# Side-chain changes in a minibinder against a peptidyl-prolyl cis-trans isomerase

A phenylalanine projects from a short helix of the target, a peptidyl-prolyl cis-trans isomerase, presenting its aromatic ring beside a hydrophobic pocket. An 83-residue minibinder directed at this site was varied in successive steps, each variant being built from and compared with the best design so far, termed the reference. All structures and outcomes came from computational prediction, and none was measured experimentally.

Target sequence: MSIPGKDSGAVVLETSMGRIVLELYWKHAPRTCANFYQLAKQGFYDGIIFHRVISDFMIQGGDPTGTGSGGTSIYGGLFEDELHPELRFVGAGILASANAGPNTNRSQFFITLAPTPFLDGKHTIFGRVSDGLSAVREIGAAETQDDRPREEIKIVKAMVI

Starting binder sequence: MVEEFFEALGDLLTPDEREGLRRPVEKVLRELEESRGYPPEEREEVRETVARRLRSIYLGPGVPLDIKDEEEFERRLEEFLRQ

Predicted complex (target, then binder):
Amino acid sequence: MSIPGKDSGAVVLETSMGRIVLELYWKHAPRTCANFYQLAKQGFYDGIIFHRVISDFMIQGGDPTGTGSGGTSIYGGLFEDELHPELRFVGAGILASANAGPNTNRSQFFITLAPTPFLDGKHTIFGRVSDGLSAVREIGAAETQDDRPREEIKIVKAMVI
Amino acid sequence: MVEEFFEALGDLLTPDEREGLRRPVEKVLRELEESRGYPPEEREEVRETVARRLRSIYLGPGVPLDIKDEEEFERRLEEFLRQ
């Protein structure tokens, strides 16, 4: 029997540019998935922007300060990577944990817009876009100034299913 | 110009980093190419903008590339942009 929020469940991001459904890889990255799922369930991501968007690379969010330096976790601080050689950055729509080096995960995440094999083994991959890749691509195509969207793009509401 | 940029950074970038970020880097460097005909004040402004965007791609928080020597990266970037 699967238990949502412990070994199963997905996250929906209702963004100002569309809805994104994220399948989570609970088997591979249970701690990272639990953090992301519980933060979403608690409303932590509501109102958080995609503060760094680089076309043909990735879109990044999950920092309540919007600076790239912030965030937290349900564990109260930084937590360890959950790296698996069978999970690789092979295409668009891969959900991964942002960090500041090994074992520095918090709430920040990114979704790829293209293959990024140079990130293999350096970021926990914990899910994928199962629906709404068009919204991800639209965010990725937004006009930016210094990689920050000129018109704010935010998570209006994060939900769990 | 992207090849000149990769050569200027040399061994600070792996082949995967070069190929995987070619398109976003090319987009940034296109602005530098287009500025060659601008007045000097405007060329300097473009150069500063390009520098910030390249730093964001390679050194931006949250998705750090494994740049072995950030000081050397900055030095080589400044040297490349002076041309």
């Amino acid at each position: 029997m699967s238990i949502p929020g412990k070994d199963s469940g997905a996250v929906v991001l209702e963004t100002s540019m569309g809805r994104i459904v994220l399948e989570l890889y609970w088997k591979h990255a249970p701690r990272t998935c639990a953090n992301f799922y519980q933060l979403a369930k608690q409303g932590f991501y509501d109102g958080i922007i995609f503060h760094r968007v680089i076309s043909d690379f990735m879109i990044q969010g999950g920092d309540p300060t919007g600076t790239g330096s912030g965030g937290t976790s349900i564990y109260g601080g930084l937590f360890e990577d959950e790296l698996h050689p069978e999970l690789r950055f092979v295409g668009a729509g891969i959900l991964a944990s942002a960090n500041a080096g090994p074992n520095t995960n918090r709430s920040q995440f990114f979704i790829t817009l293209a293959p990024t094999p140079f990130l293999d083994g350096k970021h926990t991959i914990f899910g994928r876009v199962s629906d709404g890749l068009s919204a991800v691509r639209e965010i990725g195509a937004a006009e930016t100034q210094d990689d920050r969207p000129r018109e704010e793009i935010k998570i209006v509401k994060a939900m769990v299913i | 110009m992207v090849e000149e940029f990769f050569e200027a950074l040399g061994d600070l970038l792996t082949p995967d980093e070069r190929e995987g970020l070619r398109r976003p880097v090319e987009k940034v460097l296109r602005e530098l190419e287009e500025s060659r005909g601008y007045p000097p004040e405007e060329r300097e402004e473009v150069r500063e903008t390009v520098a910030r965007r390249l730093r964001s791609i390679y050194l931006g928080p949250g998705v750090p590339l494994d740049i072995k020597d950030e000081e050397e990266f900055e030095r080589r970037l400044e040297e490349f942009l002076r041309q």

In the starting model, binder helix 2 lay against target F118, F57, S55 and D56, while helix 3 met target R52, I54, D146 and D147. The following binder loop placed V63 in the pocket formed by target F110, L119 and H123. Both chains had an arginine at position 52.

## D16E, T49S and G62N

Binder D16, which rested on target F118, was lengthened, and T49, which grazed target D146, lost a methyl group. G62, whose backbone hydrogen-bonded to that of target N99, became asparagine. The variant scored below the reference. It could not be placed reliably on the target, so no contact explained the decline.

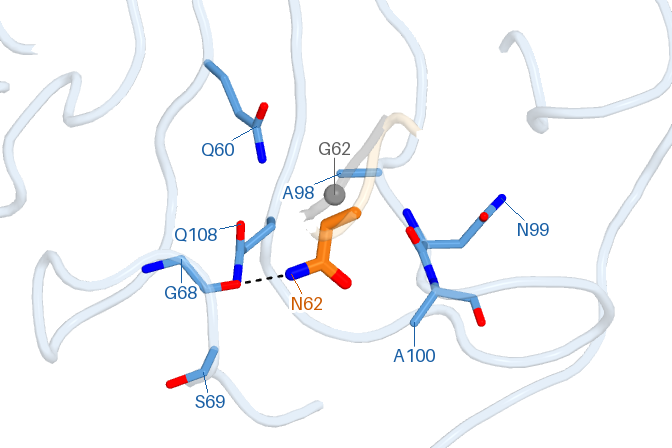
G62N near target Q60, N99 and Q108, with the old residue in gray, the new one in orange and target residues in blue. In every panel, a dashed line is a polar contact in that particular model; only those that persist from model to model count as bonds in the text.

## T49Y, G60Y and P64Y

Tyrosine replaced binder T49 and G60, which lightly touched target D146 and R52 respectively, and P64, which lay against target A100. These changes were expected to reduce affinity. The binding geometry was uncertain, but replacing both a flexible glycine and a constrained proline may have altered the loop's shape.

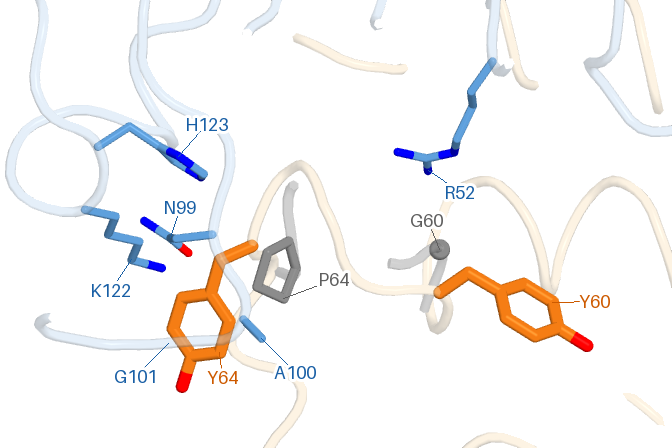
P64Y and G60Y with target R52, N99, A100 and H123.

## K27E, I57L and L65H

Binder K27, here reversed in charge, had made a hydrogen bond to target S55 and a salt bridge with target D56. I57, against target I54, became leucine, and L65, against target F118, became histidine. The variant was predicted to bind much more weakly, and no dependable complex emerged. Repulsion between E27 and target D56 was a plausible contributor, although it was not tested alone.

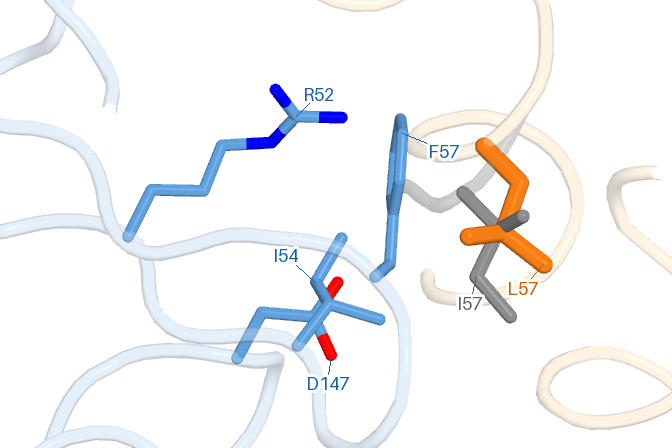
I57L with target R52, I54, F57 and D147.

## R23H, R53Y and G60Q

Two binder arginines were exchanged for rings: R23, which contacted target D56, and R53, which skimmed target D146 and D147. G60, near target R52, became glutamine. This combination scored far below the reference. Its contacts were unresolved, though removing positive charge beside acidic target residues could have been costly.

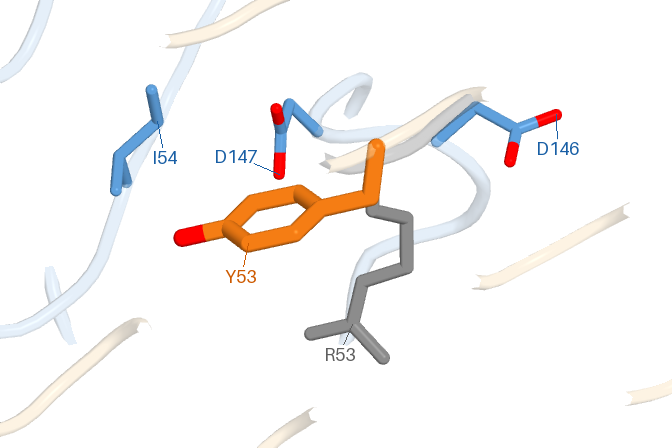
R53Y superimposed on the reference pose, with target I54, D146 and D147.

## L21F, R23H and P61V

Binder L21, against target F57 and F118, became aromatic, and R23, beside target D56, again became histidine. Valine replaced P61, which touched target G68 and hydrogen-bonded through its backbone to target Q60. Predicted binding was much weaker, with no trustworthy placement. Crowding at position 21 or loss of the proline's rigidity might have contributed, as might the lost charge.

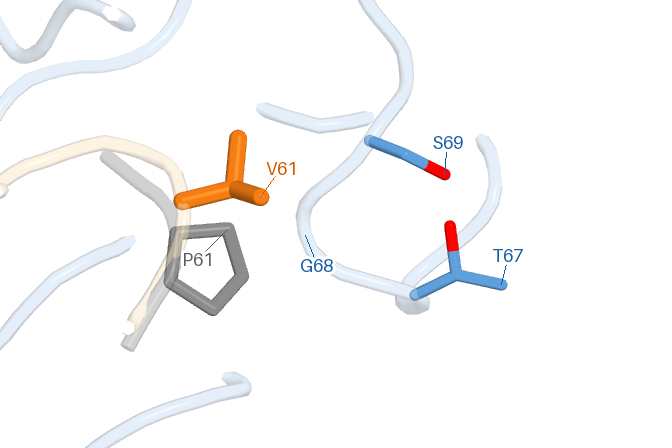
P61V beside target T67, G68 and S69.

## G20A, G62A and D66T

Alanine replaced binder G20, at the edge of target F118, and G62, the backbone partner of target N99. D66, in marginal contact with target K122, became threonine. A large reduction in affinity was expected. The model was too uncertain to show why such small changes mattered.

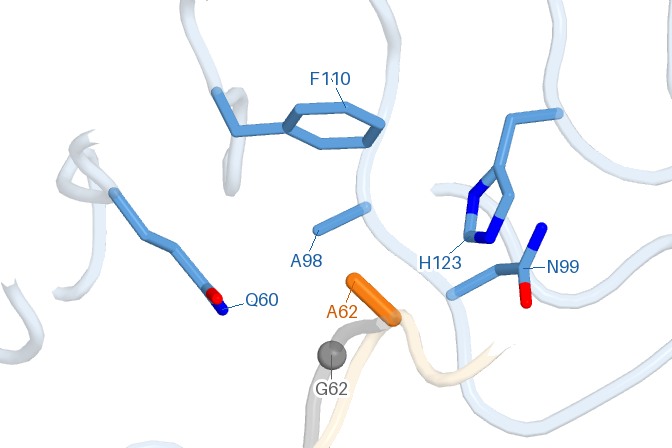
G62A among target Q60, N99, F110 and H123.

## T49S, G62N and V63E

Binder T49, near target D146, and G62, bonded to target N99, were changed as in the first variant. In addition, glutamate replaced V63, which occupied the pocket of target F110, L119 and H123. The variant scored above the starting design and became the reference, carrying all three changes forward.

The binder shifted on the target. E63 lay outside the pocket against target N99 and A100, took over the backbone hydrogen bond with N99 and formed a salt bridge with target R106. Binder N62 hydrogen-bonded to target H123, while P61 gave up its bond to target Q60 and moved against F110. Binder S56 and the G60 backbone gained hydrogen bonds to target R52. Meanwhile, L65 left target F118, and S49 still only grazed target D146.

A charged side chain is poorly suited to a hydrophobic pocket, so E63 probably favored a loop arrangement that paired it with arginine and admitted proline instead. V63E was not tested alone, however, and may have depended on its companions.

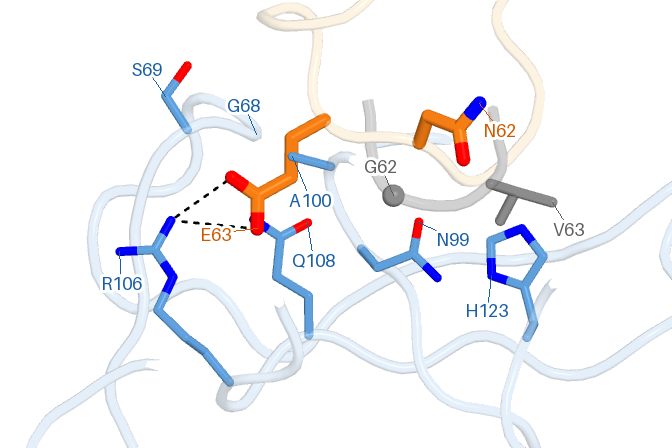
V63E and G62N with target N99, A100, R106 and H123, the earlier binder superimposed on the variant's pose.

## R53T, I57Q and L59F

In binder helix 3, threonine replaced R53, now against target D146, and glutamine replaced I57, against target I54. L59, which brushed target R52, became phenylalanine. The variant was predicted to bind far more weakly. No reliable geometry was obtained, but the changes plausibly sacrificed both a hydrophobic contact and a favorable charge.

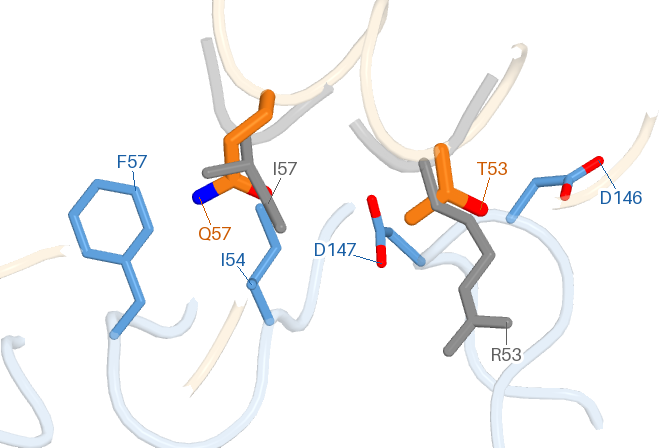
I57Q and R53T overlaid on the reference pose, with target I54, F57, D146 and D147.

## D16E, E17M and L65Q

Binder D16, now only skimming target F118, became glutamate, and E17, which lay on the same ring, became methionine. Glutamine replaced L65, which no longer had a steady partner. Together the changes were expected to enhance affinity greatly, and this variant became the reference.

E16 and M17 both rested against target F118, and Q65 reached target A100. Binder R52 lost its close packing with target D146, although a salt bridge joined them. Methionine's flexible, nonpolar side chain probably suited the aromatic ring, and glutamate offered more reach than aspartate, but their contributions could not be separated from that of Q65. The reference now contained every change from the first variant, suggesting that their effect depended on the surrounding sequence.

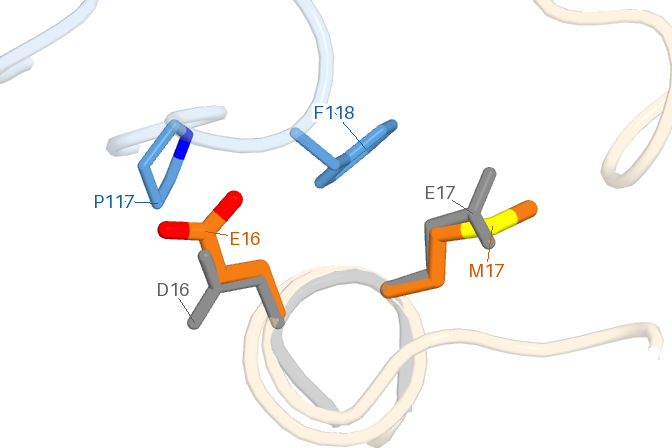
E17M and D16E beside target P117 and F118.

## S56Q, I57H and E63F

Glutamine replaced binder S56, which hydrogen-bonded to target R52 and D147, and histidine replaced I57, against target I54. E63, which contacted target N99 and Q108 and paired with R106, became phenylalanine. The result scored far below the reference and had no well-defined placement. Phenylalanine could not preserve the salt bridge, and glutamine may have been too long for serine's hydrogen bonds.

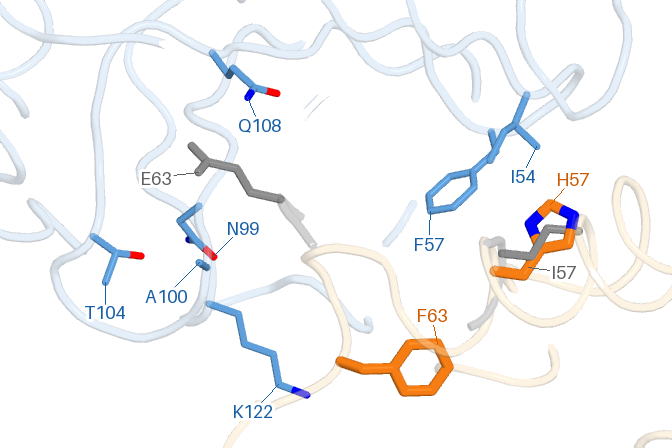
E63F and I57H on the reference pose, with target I54, F57, N99 and Q108.

## S56N, E63W and Q65Y

Binder S56, the partner of target R52 and D147, became asparagine. Aromatic residues replaced E63, paired with target R106, and Q65, against target A100. Much weaker binding was predicted. Although the new contacts could not be established, a second loss involving positions 56 and 63 was consistent with a need for their particular polar interactions.

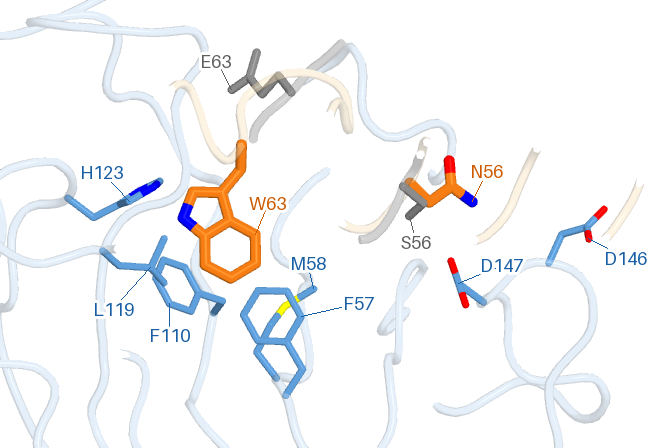
E63W and S56N superimposed on the reference pose, with target F57, F110, H123 and D147.

## P24Y, R53H and P61L

Tyrosine replaced binder P24, against target D56 and F57, and histidine replaced R53, against target D146. P61, now seated among target F110, L119 and H123, became leucine. The changes were expected to reduce affinity sharply, and the complex was poorly defined. Either compact proline may have occupied a space unsuited to a larger residue.

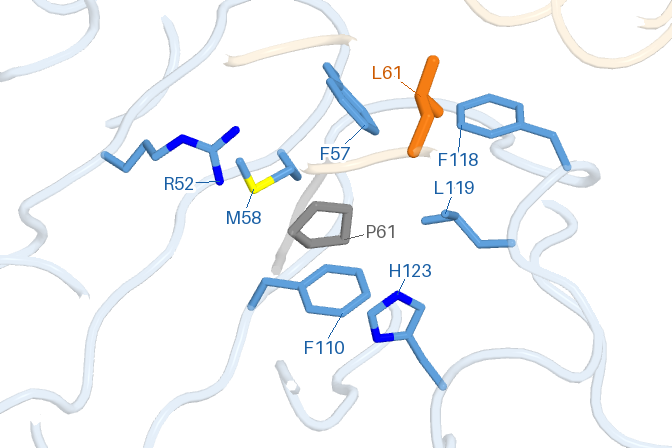
P61L overlaid on the reference pose, with target F57, F110, L119 and H123.

## E16S, L59P and Q65K

Binder E16, on target F118, was shortened to serine, and Q65, on target A100, became lysine. Proline replaced L59, which made only glancing contact with target R52. This variant scored far below the reference, without a credible binding geometry. Proline might have distorted the end of helix 3, while serine would have offered the target ring less surface.

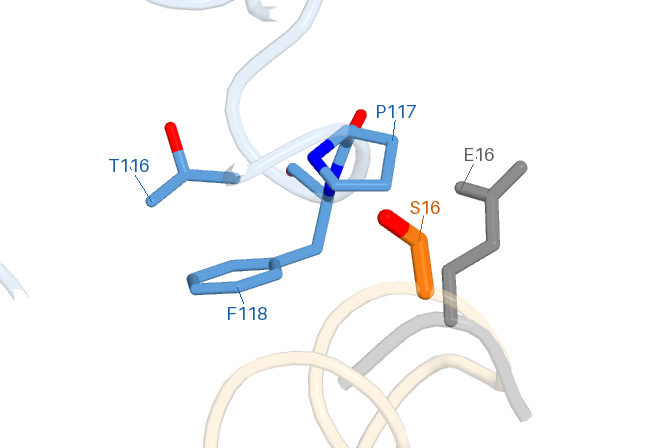
E16S on the reference pose, beside target T116, P117 and F118.

## P61L, E63Y and P64E

Within the binder loop, leucine replaced P61 in the target pocket, tyrosine replaced E63 at target N99 and R106, and glutamate replaced P64 at target G68. The variant was predicted to bind much more weakly.

In its shifted pose, L61 contacted target F57, F118 and L119 but no longer F110 or H123. Y63 lay against target G101, P102 and K122, and E64 also met P102. Binder L21 lost target F57, and G60 lost its backbone bond to target R52. The new contacts apparently failed to compensate for the less fully occupied pocket and the missing polar anchors.

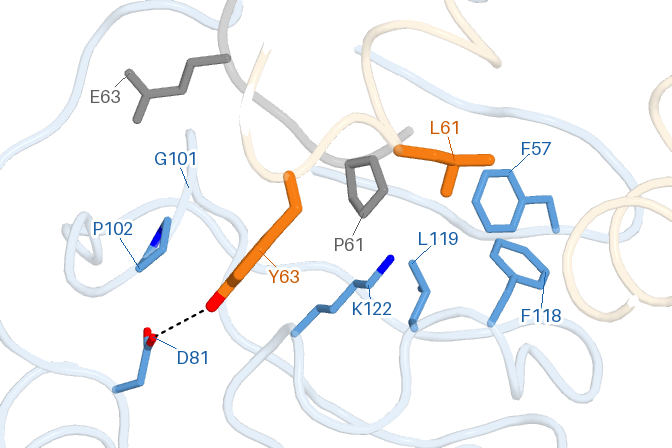
E63Y and P61L with target F57, P102, F118 and K122, the earlier binder superimposed on the variant's pose.

## R53V, L59A and P61R

Smaller residues replaced binder R53, against target D146, and L59, near target R52. Arginine replaced P61 among target F110, L119 and H123. A steep reduction in affinity was expected. The binder's position remained uncertain, but a long, charged side chain seemed a poor match for this largely nonpolar pocket.

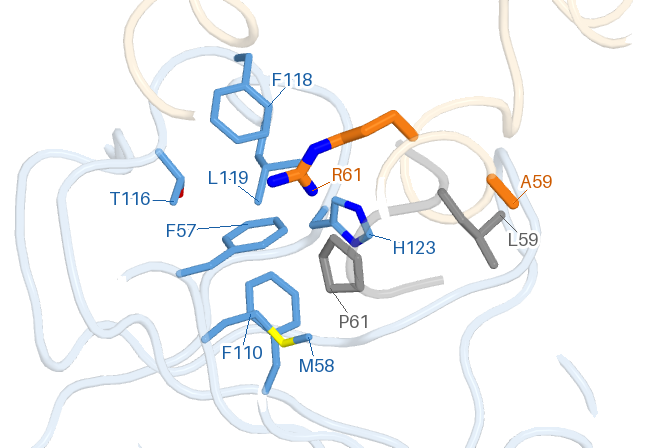
P61R and L59A overlaid on the reference pose, with target F57, F110, L119 and H123.

## M17I, L21I and R52Y

Isoleucine replaced binder M17, on target F118, and L21, against target F57 and F118. Binder R52, salt-bridged to target D146, became tyrosine. The variant scored far below the reference, and its contacts could not be assigned. Branching close to the backbone may have hindered packing against the rings, and tyrosine lacked the charge for the salt bridge.

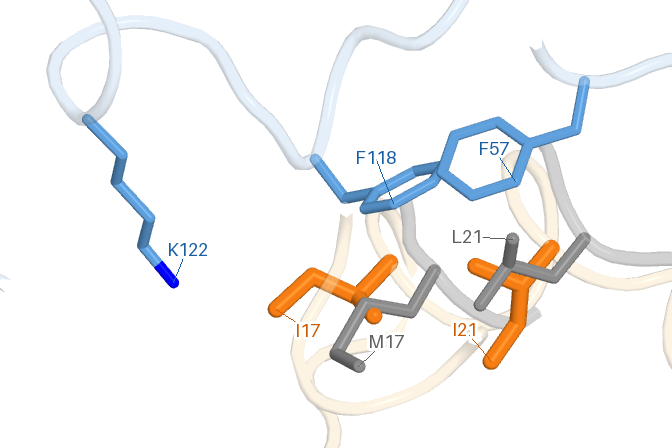
L21I and M17I with target F57, F118 and K122.

## The design carrying D16E, E17M, T49S, G62N, V63E and L65Q

The best design combined T49S, G62N and V63E with the subsequent D16E, E17M and L65Q. It was predicted to bind far more tightly than the starting design, and its interface was modelled with confidence.

Final binder sequence: MVEEFFEALGDLLTPEMREGLRRPVEKVLRELEESRGYPPEEREEVRESVARRLRSIYLGPNEPQDIKDEEEFERRLEEFLRQ

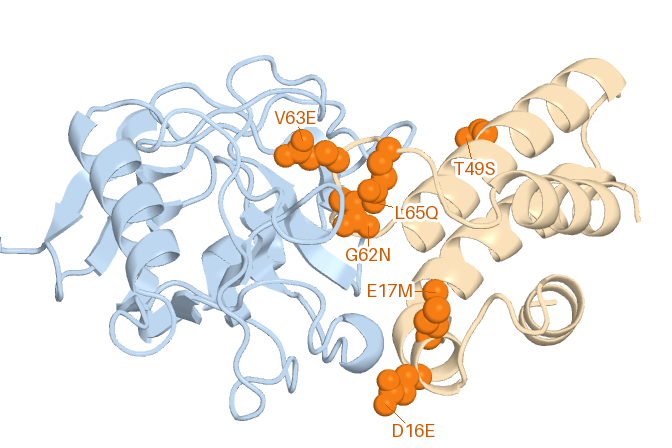
The final complex, with the target in pale blue, the binder in pale orange and side chains that differ from the start as orange spheres.

The predictions favored a binder loop with compact P61 in the pocket of target F110, L119 and H123, and acidic E63 outside it, bonded to target N99 and R106. Small residues at binder positions 56 and 60, serine and glycine, supplied hydrogen bonds to target R52. Target F118 and F57 were best matched by nonpolar M17 and L21, flanked by E16 and P24, and target I54 by I57. Basic binder residues complemented the acidic patches, with R23 and K27 at target D56, and R52 and R53 at target D146, which also accepted a hydrogen bond from binder S49.

The predictions disfavored combinations that replaced binder P61, put an aromatic residue at 63, enlarged S56 or G60, altered L21 or I57, or removed those positive charges. Because every variant carried three changes, these preferences for individual positions remained inferences.